The target is a STAS/SEC14 domain-containing protein from Bacteroidota.

Target sequence: MITKLESLRPDTLVYELSWAIIGAEIASIEPDLKEMEDKYGKVKLLISLNSKGETFDALLEQFILGIKHWNKIDKIAFVGEKKWWKPLIAINNVFTKFDEKYFDLDEFDAAWEWLGES

Starting nanobody, numbered sequentially along the chain: DVQLVESGGGLVQAGGSLRVSCAASGRTSSVWTIGWFRQAPGKEREFVAAINVKLQVVYYADSVKGRFTISRDSAKNTVYLQMNSLKPEDTAVYYCAAKESPDVHTHNIVGKYDYWGQGTQVTVSS

Predicted starting complex, target first:
Amino acid sequence: MITKLESLRPDTLVYELSWAIIGAEIASIEPDLKEMEDKYGKVKLLISLNSKGETFDALLEQFILGIKHWNKIDKIAFVGEKKWWKPLIAINNVFTKFDEKYFDLDEFDAAWEWLGES
Amino acid sequence: DVQLVESGGGLVQAGGSLRVSCAASGRTSSVWTIGWFRQAPGKEREFVAAINVKLQVVYYADSVKGRFTISRDSAKNTVYLQMNSLKPEDTAVYYCAAKESPDVHTHNIVGKYDYWGQGTQVTVSS
Repeated sequence: MITKLESLRPDTLVYELSWAIIGAEIASIEPDLKEMEDKYGKVKLLISLNSKGETFDALLEQFILGIKHWNKIDKIAFVGEKKWWKPLIAINNVFTKFDEKYFDLDEFDAAWEWLGES
Repeated sequence: DVQLVESGGGLVQAGGSLRVSCAASGRTSSVWTIGWFRQAPGKEREFVAAINVKLQVVYYADSVKGRFTISRDSAKNTVYLQMNSLKPEDTAVYYCAAKESPDVHTHNIVGKYDYWGQGTQVTVSS
């Protein structure tokens, strides 16, 4: 499930990921990506992973695969519970042109700071 | 535990503006959401606005959208509710509340908030 949240930062989209993602949900966020691209020339995302165990990796992978074709994504900050991050998640398999960075649940300030860097 | 102290309530004429503040102290690092609720006499406590301080996202009740703005000063651990274009029906005791749950779907549910302030009275005269 992809939940869109109203961001305080006008140039950054905020979503929560939970349970499982279906293709219709990925398609549903494309208008948001286009709006941000039209307004700012690029798209920034903060993504909160609300999942545990084996579904954590699946949510992350499904989301990345769903959006990797969008050329104007600049940065994605992923935030989730540290104990579920695994080495293979840190490897983005070459089909994206965006920077991604992974943060623990107590690192939201650092995620926002990184998203604000040019 | 988290302590919340509201301030800034008062009497204002219809069409006026008022800013209420919620100062948070204690173990605030565990707090995901600060919400504003209000209660008029004889009514149940109703949701007004909330801010998720981790995700930097905001929520508004439909009745206040476009008139009220929630914001945060992280250096002071203080959340503000700027209330513009006030109406007599906005008259209520305004409560600040803190939610430790990260659930993004329960921002408007009174029973999901773990800590509450004492309230500040806002009165809008005709």

All structures and binding effects described here come from computation rather than from experiment.

The first variant combines V58N in CDR2 with V104Y in CDR3, and it ranks far lower than the starting design. In the starting binder, V58 forms a backbone-to-backbone hydrogen bond with target E6 and rests against target E6 and L8, while V104 lies against target L5 and E16. The variant cannot be placed on the target with confidence, so its contacts are unknown. Asparagine may be too polar for the first site, or tyrosine too large for the second, but the two effects cannot be separated.

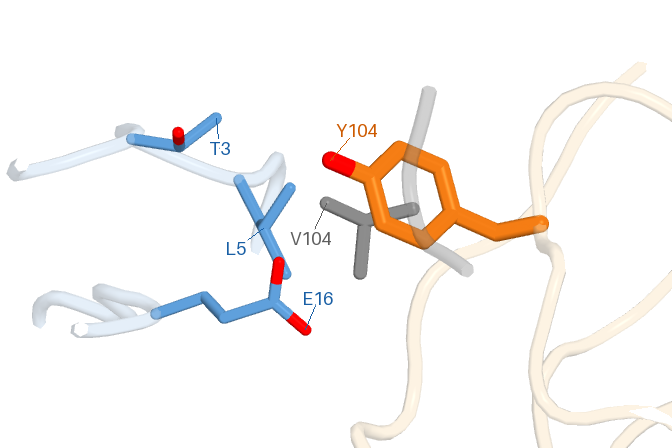
The V104Y change beside target T3, L5 and E16, with the old side chain in gray, the new one in orange and target residues in blue. Each close-up shows one of several predicted models, with close polar atoms joined by dashes; a bond that most other predictions lack is treated as absent in the text.

With Y59S in CDR2, predicted binding is essentially unchanged. The binder's tyrosine only grazes target L5, and the serine makes no lasting contact. Binder L55 also loses its contact with target V14, at no evident cost. The aromatic ring at position 59 seems to contribute little here, and the starting design remains the current lead.

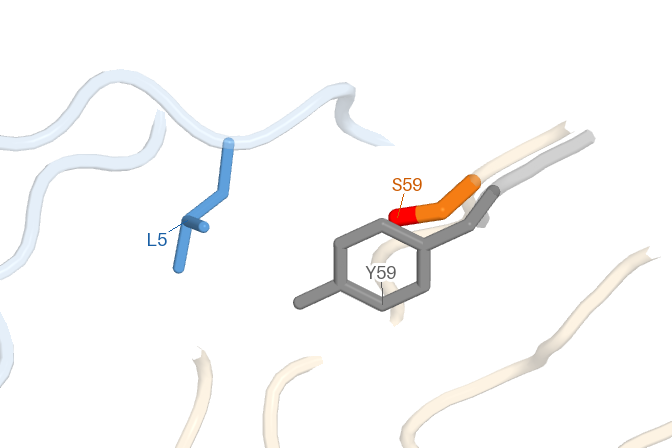
Binder position 59 with the Y59S change, shown with target L5.

Pairing V57A in CDR2 with H107Y in CDR3 gives a variant that scores above the starting design. Binder V57 touches target L5, E6 and V14, whereas alanine keeps only L5, and the nearby binder L55 gains a contact with target S48. Position 107 has no stable contact as either histidine or tyrosine. A smaller residue at 57 may let CDR2 settle more closely against the target, although an indirect effect of Y107 cannot be excluded. Both changes are carried forward.

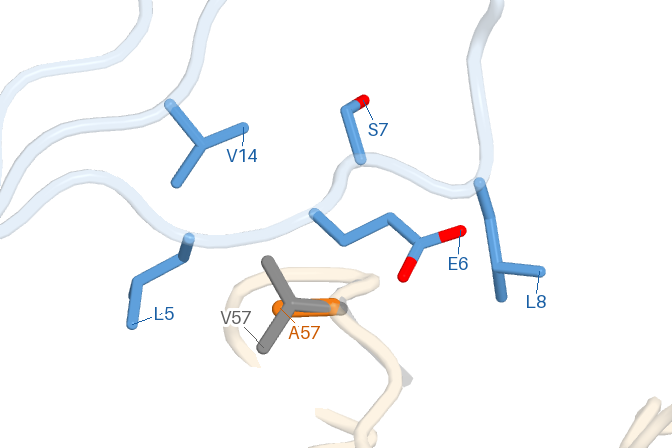
The V57A change among target L5, E6, S7, L8 and V14.

When V58R and H105Y are added to this lead, predicted affinity falls sharply. The changes replace the binder valine that sits against target E6 and L8 and the CDR3 histidine that touches target T3, and no reliable model of the complex results. Arginine might seem a natural partner for E6, but it is much longer and more flexible than valine and may not fit the same space. Either change could be responsible, and neither is kept.

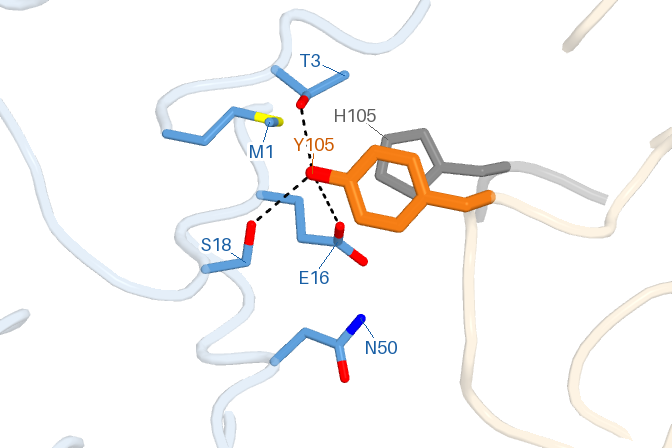
The H105Y change, with target M1, T3, E16, S18 and N50.

The next variant carries L55M, Y59L, D103Y and H105Y, and its predicted binding is improved. In CDR2, M55 retains the leucine's contacts with target L5, V14, S48 and F108 and adds a backbone hydrogen bond to target W112, which binder K54 gives up. L59 touches target L5, as the tyrosine does in the lead. The larger differences lie in CDR3. Where D103 has no persistent contact, Y103 reaches target N50, S51 and K52 and hydrogen-bonds to the K52 backbone. Y105 trades the histidine's contact with target T3 for M1, S18 and W19, with a hydrogen bond to W19 and another from its own backbone to target E16.

Elsewhere in the binder, V104 gains a backbone hydrogen bond to target E16, A57 reaches target V14 and Y60 reaches target E6, while I51 and Q56 no longer lean on target L8. The broader CDR3 footprint is a plausible source of the gain, since tyrosine offers both a flat surface and a hydrogen-bonding group, but no single change can be credited. The presence of H105Y here does suggest that V58R was the difficulty in the preceding variant. All four changes enter the current lead.

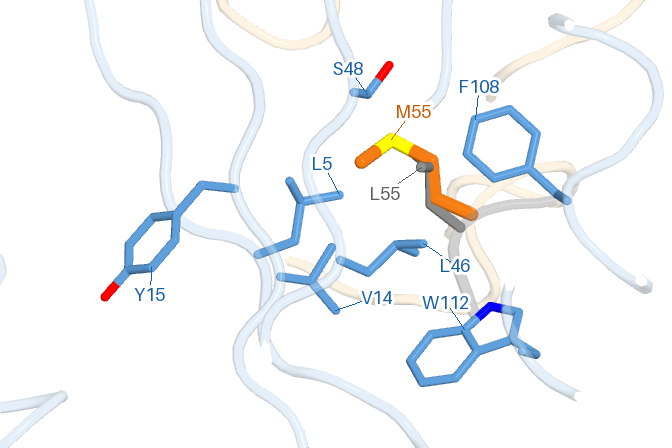
The L55M change, surrounded by target L5, V14, Y15, L46, S48, F108 and W112.

Reverting position 103 with Y103D, together with V104I, is predicted to be strongly damaging. The aspartate only brushes target K52, giving up the tyrosine's hold on target N50, S51 and K52. I104 keeps target L5 and E16 and adds T3, but loses the backbone hydrogen bond to E16. Several CDR2 contacts also return to their earlier arrangement. The loss of the ring, a negative charge near an acidic part of the target and a shift of the loop caused by isoleucine could all contribute. The lead is retained.

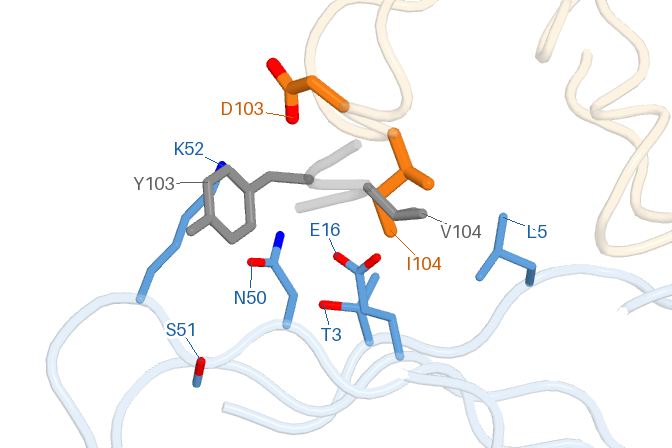
The V104I and Y103D changes, with target T3, L5, E16, N50, S51 and K52.

Y103R alone is predicted to be tolerated, ranking about level with the lead. The binder's arginine stays against target N50 but lacks the tyrosine's contacts with S51 and K52, including the hydrogen bond. Those interactions therefore appear dispensable, and a long side chain that reaches N50 may be enough. With no gain from the change, the lead keeps Y103.

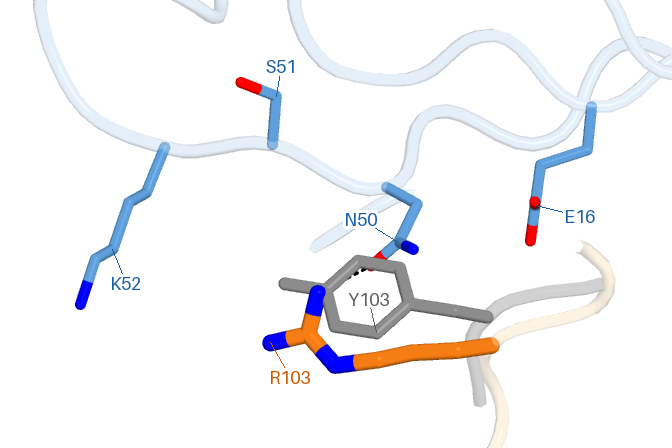
The Y103R change near target E16, N50, S51 and K52.

With V53P in CDR2, predicted affinity rises. Neither valine nor proline at this position makes a sustained contact with the target, so the effect is presumably indirect. Binder W32 in CDR1 gains a contact with target L105, binder Q56 hydrogen-bonds to target R9, and the backbone hydrogen bond to target W112 passes from binder M55 back to K54. Proline restricts backbone rotation and may hold the loop in a shape that suits these interactions. This variant becomes the current lead.

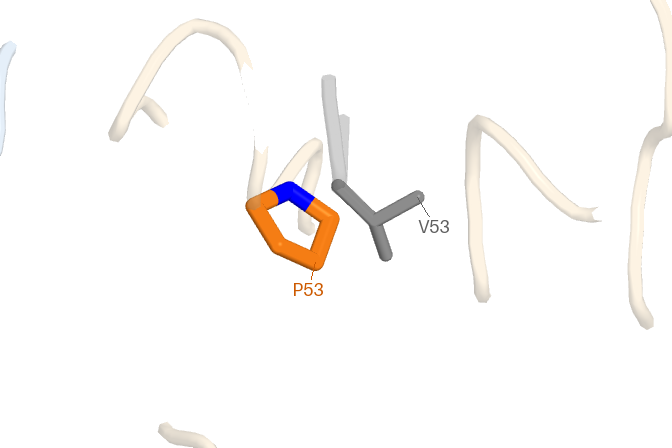
The V53P change, with no target residue near enough to be drawn.

The single change Y105G scores far below the new lead. In that lead, binder Y105 lies against target M1 and W19, and its backbone hydrogen-bonds to target E16. Glycine preserves the hydrogen bond but has no side chain to cover M1 and W19, and binder M55 also loses target V14. The backbone interaction is evidently insufficient by itself. The ring probably matters for the nonpolar surface it buries, and glycine may also loosen the loop.

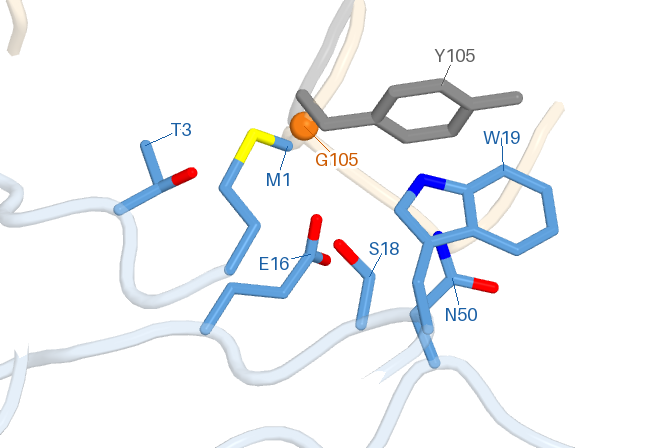
The Y105G change, with target M1, T3, E16, S18, W19 and N50.

Placing aspartate at the same position, Y105D, greatly reduces predicted binding. The backbone hydrogen bond to target E16 again survives, and a new hydrogen bond forms to target N50. However, the contacts with target M1 and W19 are gone, and the new carboxylate sits close to the like charge of E16. Binder M55 loses target V14, and binder Y103 loses target E16. As with glycine, the missing ring is the likely cause, here perhaps compounded by repulsion. Y105 stays in the lead.

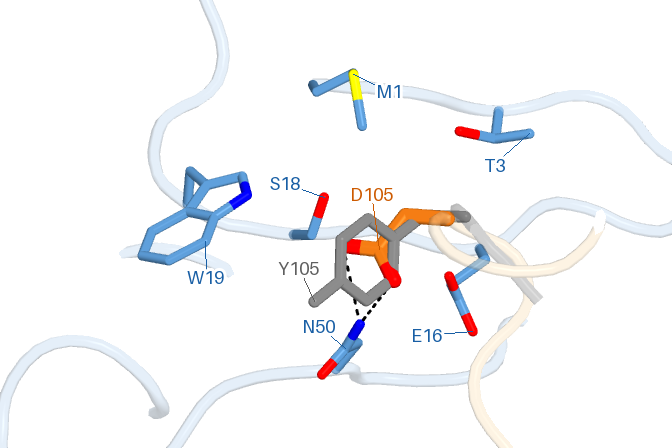
The Y105D change, with target M1, T3, E16, S18, W19 and N50.

A variant with V58G and Y103T ranks lower than the lead. Binder G58 maintains the backbone pairing with target E6 but loses the valine's packing against E6 and L8. Binder Y103, which in the present lead touches target E16 and N50 and hydrogen-bonds to target E81, gives way to a threonine that only hydrogen-bonds to N50. Binder P102 loses target L105, while binder Y105 picks up target S18. Both changes shorten a side chain at the interface, so the decline may reflect lost packing at either site or both.

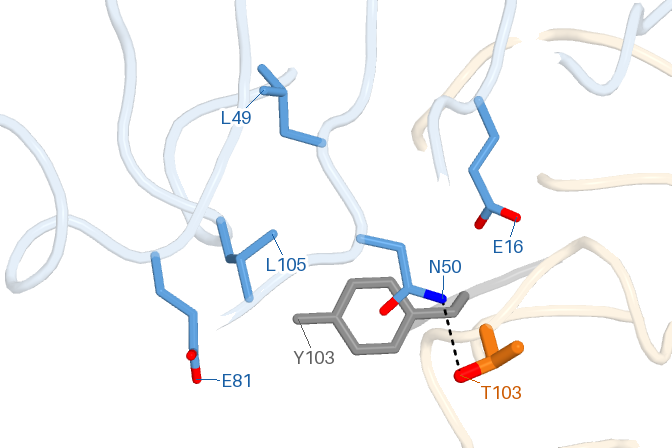
The Y103T change, with target E16, L49, N50, E81 and L105.

Predicted affinity falls steeply when W32I is combined with V58K. The binder's CDR1 tryptophan rests on target L105 and F108, and isoleucine holds neither. K58, by contrast, reproduces the valine's contacts with target E6 and L8, including the backbone pairing. In CDR3, P102 loses target L105, Y103 loses target E16 and Y105 loses target M1. A new salt bridge from binder K54 to target D109 and a contact from binder Q56 to target L8 do not compensate. The pattern points toward the loss of the large tryptophan ring, which may also support CDR3, although the lysine cannot be cleared.

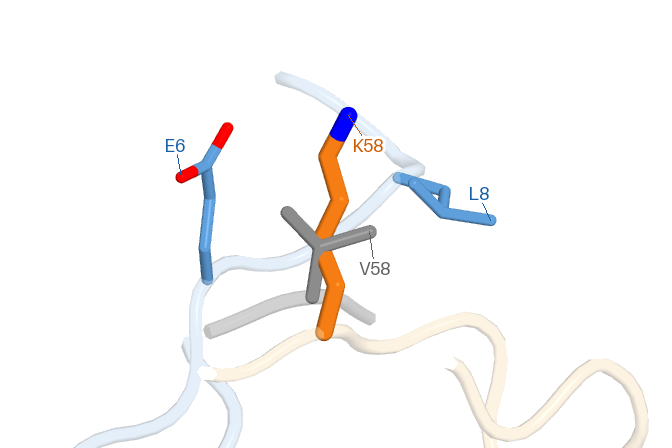
The V58K change beside target E6 and L8.

The pair V58D and Y105I also scores far below the lead. The binding mode becomes too uncertain for contacts to be assigned, so any explanation rests on the lead's structure. There, aspartate at binder position 58 would bring a negative charge next to target E6 and the nonpolar L8. Isoleucine at binder position 105 is hydrophobic, but may lack the reach to cover target M1 and W19.

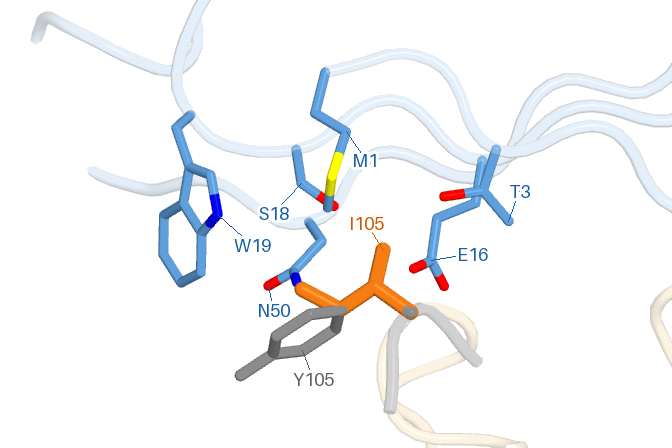
The Y105I change with target M1, T3, E16, S18, W19 and N50, the variant being superimposed on the earlier design's pose.

For A57D with L59G, predicted binding is severely reduced. In the lead, binder A57 fits against target L5 and V14 and binder L59 touches L5, but the variant yields no dependable pose. Burying a charge against these nonpolar residues would be costly, and glycine could destabilize the stretch of CDR2 that pairs with the target backbone. Since serine was tolerated at 59 in an earlier background, the aspartate is the likelier culprit.

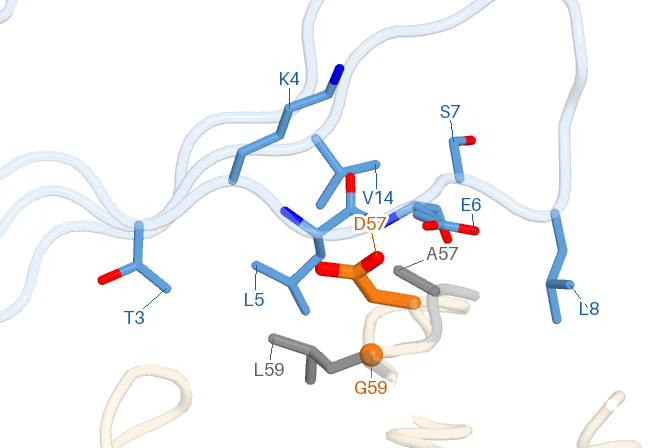
The A57D and L59G changes with target T3, K4, L5, E6, S7, L8 and V14, the variant being laid over the earlier design's pose.

Introducing I51W, K54F, V58I and Y105M together gives a variant that ranks far lower. Its contacts change surprisingly little. Binder W51, like the isoleucine, only skims target L8, and binder F54 keeps the contact with target F108 and the backbone hydrogen bond to target W112. Binder I58 still pairs with the backbone of target E6, but its side chain meets only L8. Binder M105 retains target W19 and the hydrogen bond to E16 while losing M1. These small losses do not fully explain so large a drop, and the lead is unchanged.

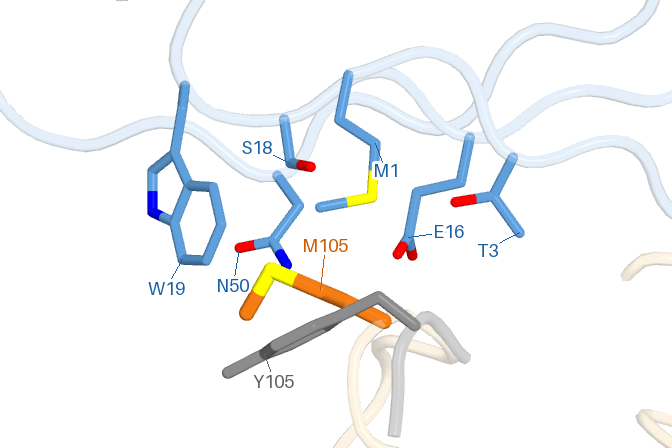
The Y105M change, with target M1, T3, E16, S18, W19 and N50.

P102D in CDR3 is predicted to be damaging. The binder's proline contacts target L105, whereas the aspartate only lightly approaches target E16 and N50. The adjacent binder Y103 loses both its contact with target E16 and its hydrogen bond to target E81. Proline probably provides a nonpolar contact while also positioning its neighbor, and a more flexible, acidic residue is a poor substitute near these glutamates. The change is discarded.

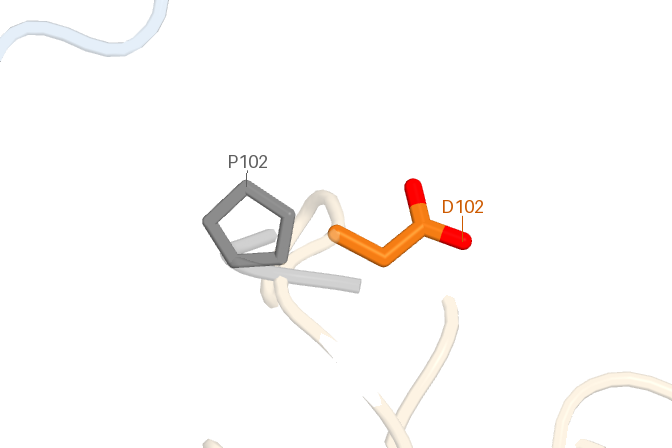
The P102D change, with the old binder laid onto the new pose and no target residue close enough to be drawn.

With M55F, the variant scores below the lead. Phenylalanine keeps the methionine's contacts with target L5, V14 and F108 and extends to target L46 and S48, but the neighboring binder Q56 loses its hydrogen bond to target R9. A rigid ring may displace the loop at a site that accommodates the slimmer leucine and methionine. Touching more of the target does not help in this case, and M55 is retained.

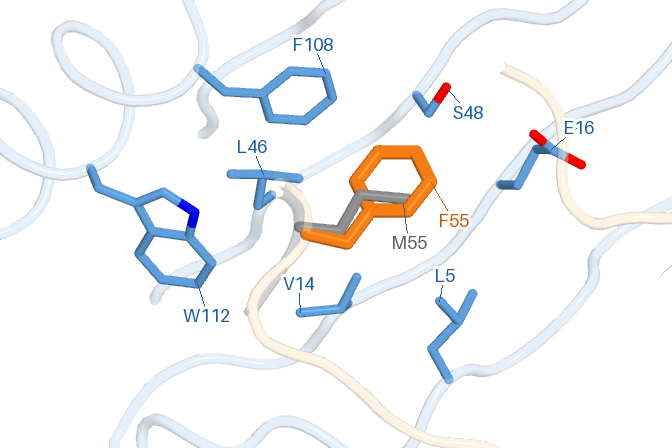
The M55F change among target L5, V14, E16, L46, S48, F108 and W112.

Combining A57S with V58P lowers predicted affinity substantially. No trustworthy pose is obtained for comparison with the lead, in which binder A57 meets target L5 and V14 and binder V58 pairs with target E6. Proline has no backbone NH to donate and tends to disrupt strand-like pairing, while serine puts a hydroxyl into a nonpolar site. Either could contribute, and neither is adopted.

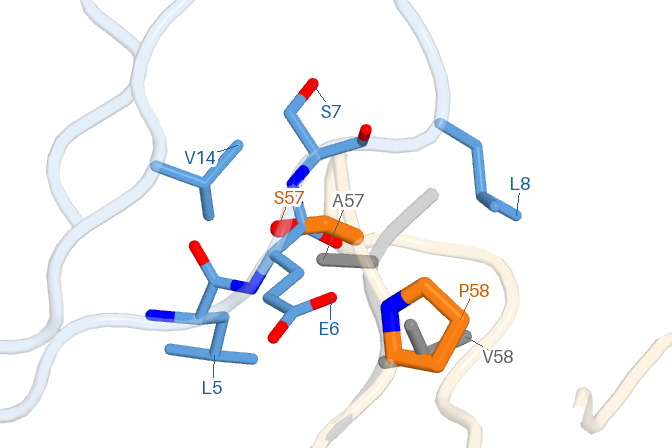
The A57S and V58P changes with target L5, E6, S7, L8 and V14, the variant being overlaid on the earlier design's pose.

The best design overall is thus the lead established by V53P, which also carries L55M, V57A, Y59L, D103Y, H105Y and H107Y. It ranks far higher than the starting nanobody, and its interface is modelled with confidence.

Final sequence: DVQLVESGGGLVQAGGSLRVSCAASGRTSSVWTIGWFRQAPGKEREFVAAINPKMQAVLYADSVKGRFTISRDSAKNTVYLQMNSLKPEDTAVYYCAAKESPYVYTYNIVGKYDYWGQGTQVTVSS

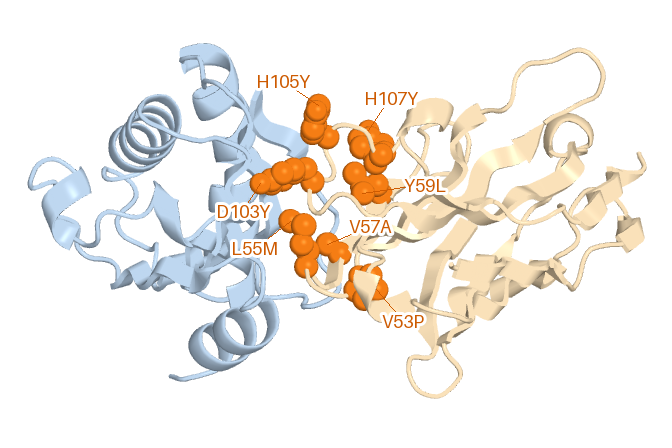
The whole final complex, with the target in pale blue, the binder in pale orange and the side chains that differ from the start as orange spheres.

The predictions favor a binder whose CDR2 runs along the target's N-terminal segment, with the backbones of binder Q56 and V58 paired to target L8 and E6. Binder K54 and Q56 add hydrogen bonds to target W112 and R9, and proline at 53 appears to support this arrangement without touching the target. The nonpolar surface around target L5, V14 and F108 is best matched by a flexible hydrophobic residue such as methionine at binder position 55 and a small one such as alanine at 57, while 59 seems more permissive. Valine is the safest choice at 58, as every variant replacing it ranks lower, though always with other changes present. Tryptophan at 32 is likewise worth keeping against target L105 and F108.

In CDR3, the predictions favor proline at 102, a long side chain such as tyrosine or arginine at 103 to reach target N50, valine at 104 against target L5 and E16, and tyrosine at 105 to cover target M1 and W19. They argue against removing the ring at 105, placing phenylalanine at 55, or introducing acidic residues at 102 and 105 near target E16. With less certainty, they also disfavor acidic residues at 57, 58 and 103, and any change likely to disturb the backbone pairing of CDR2.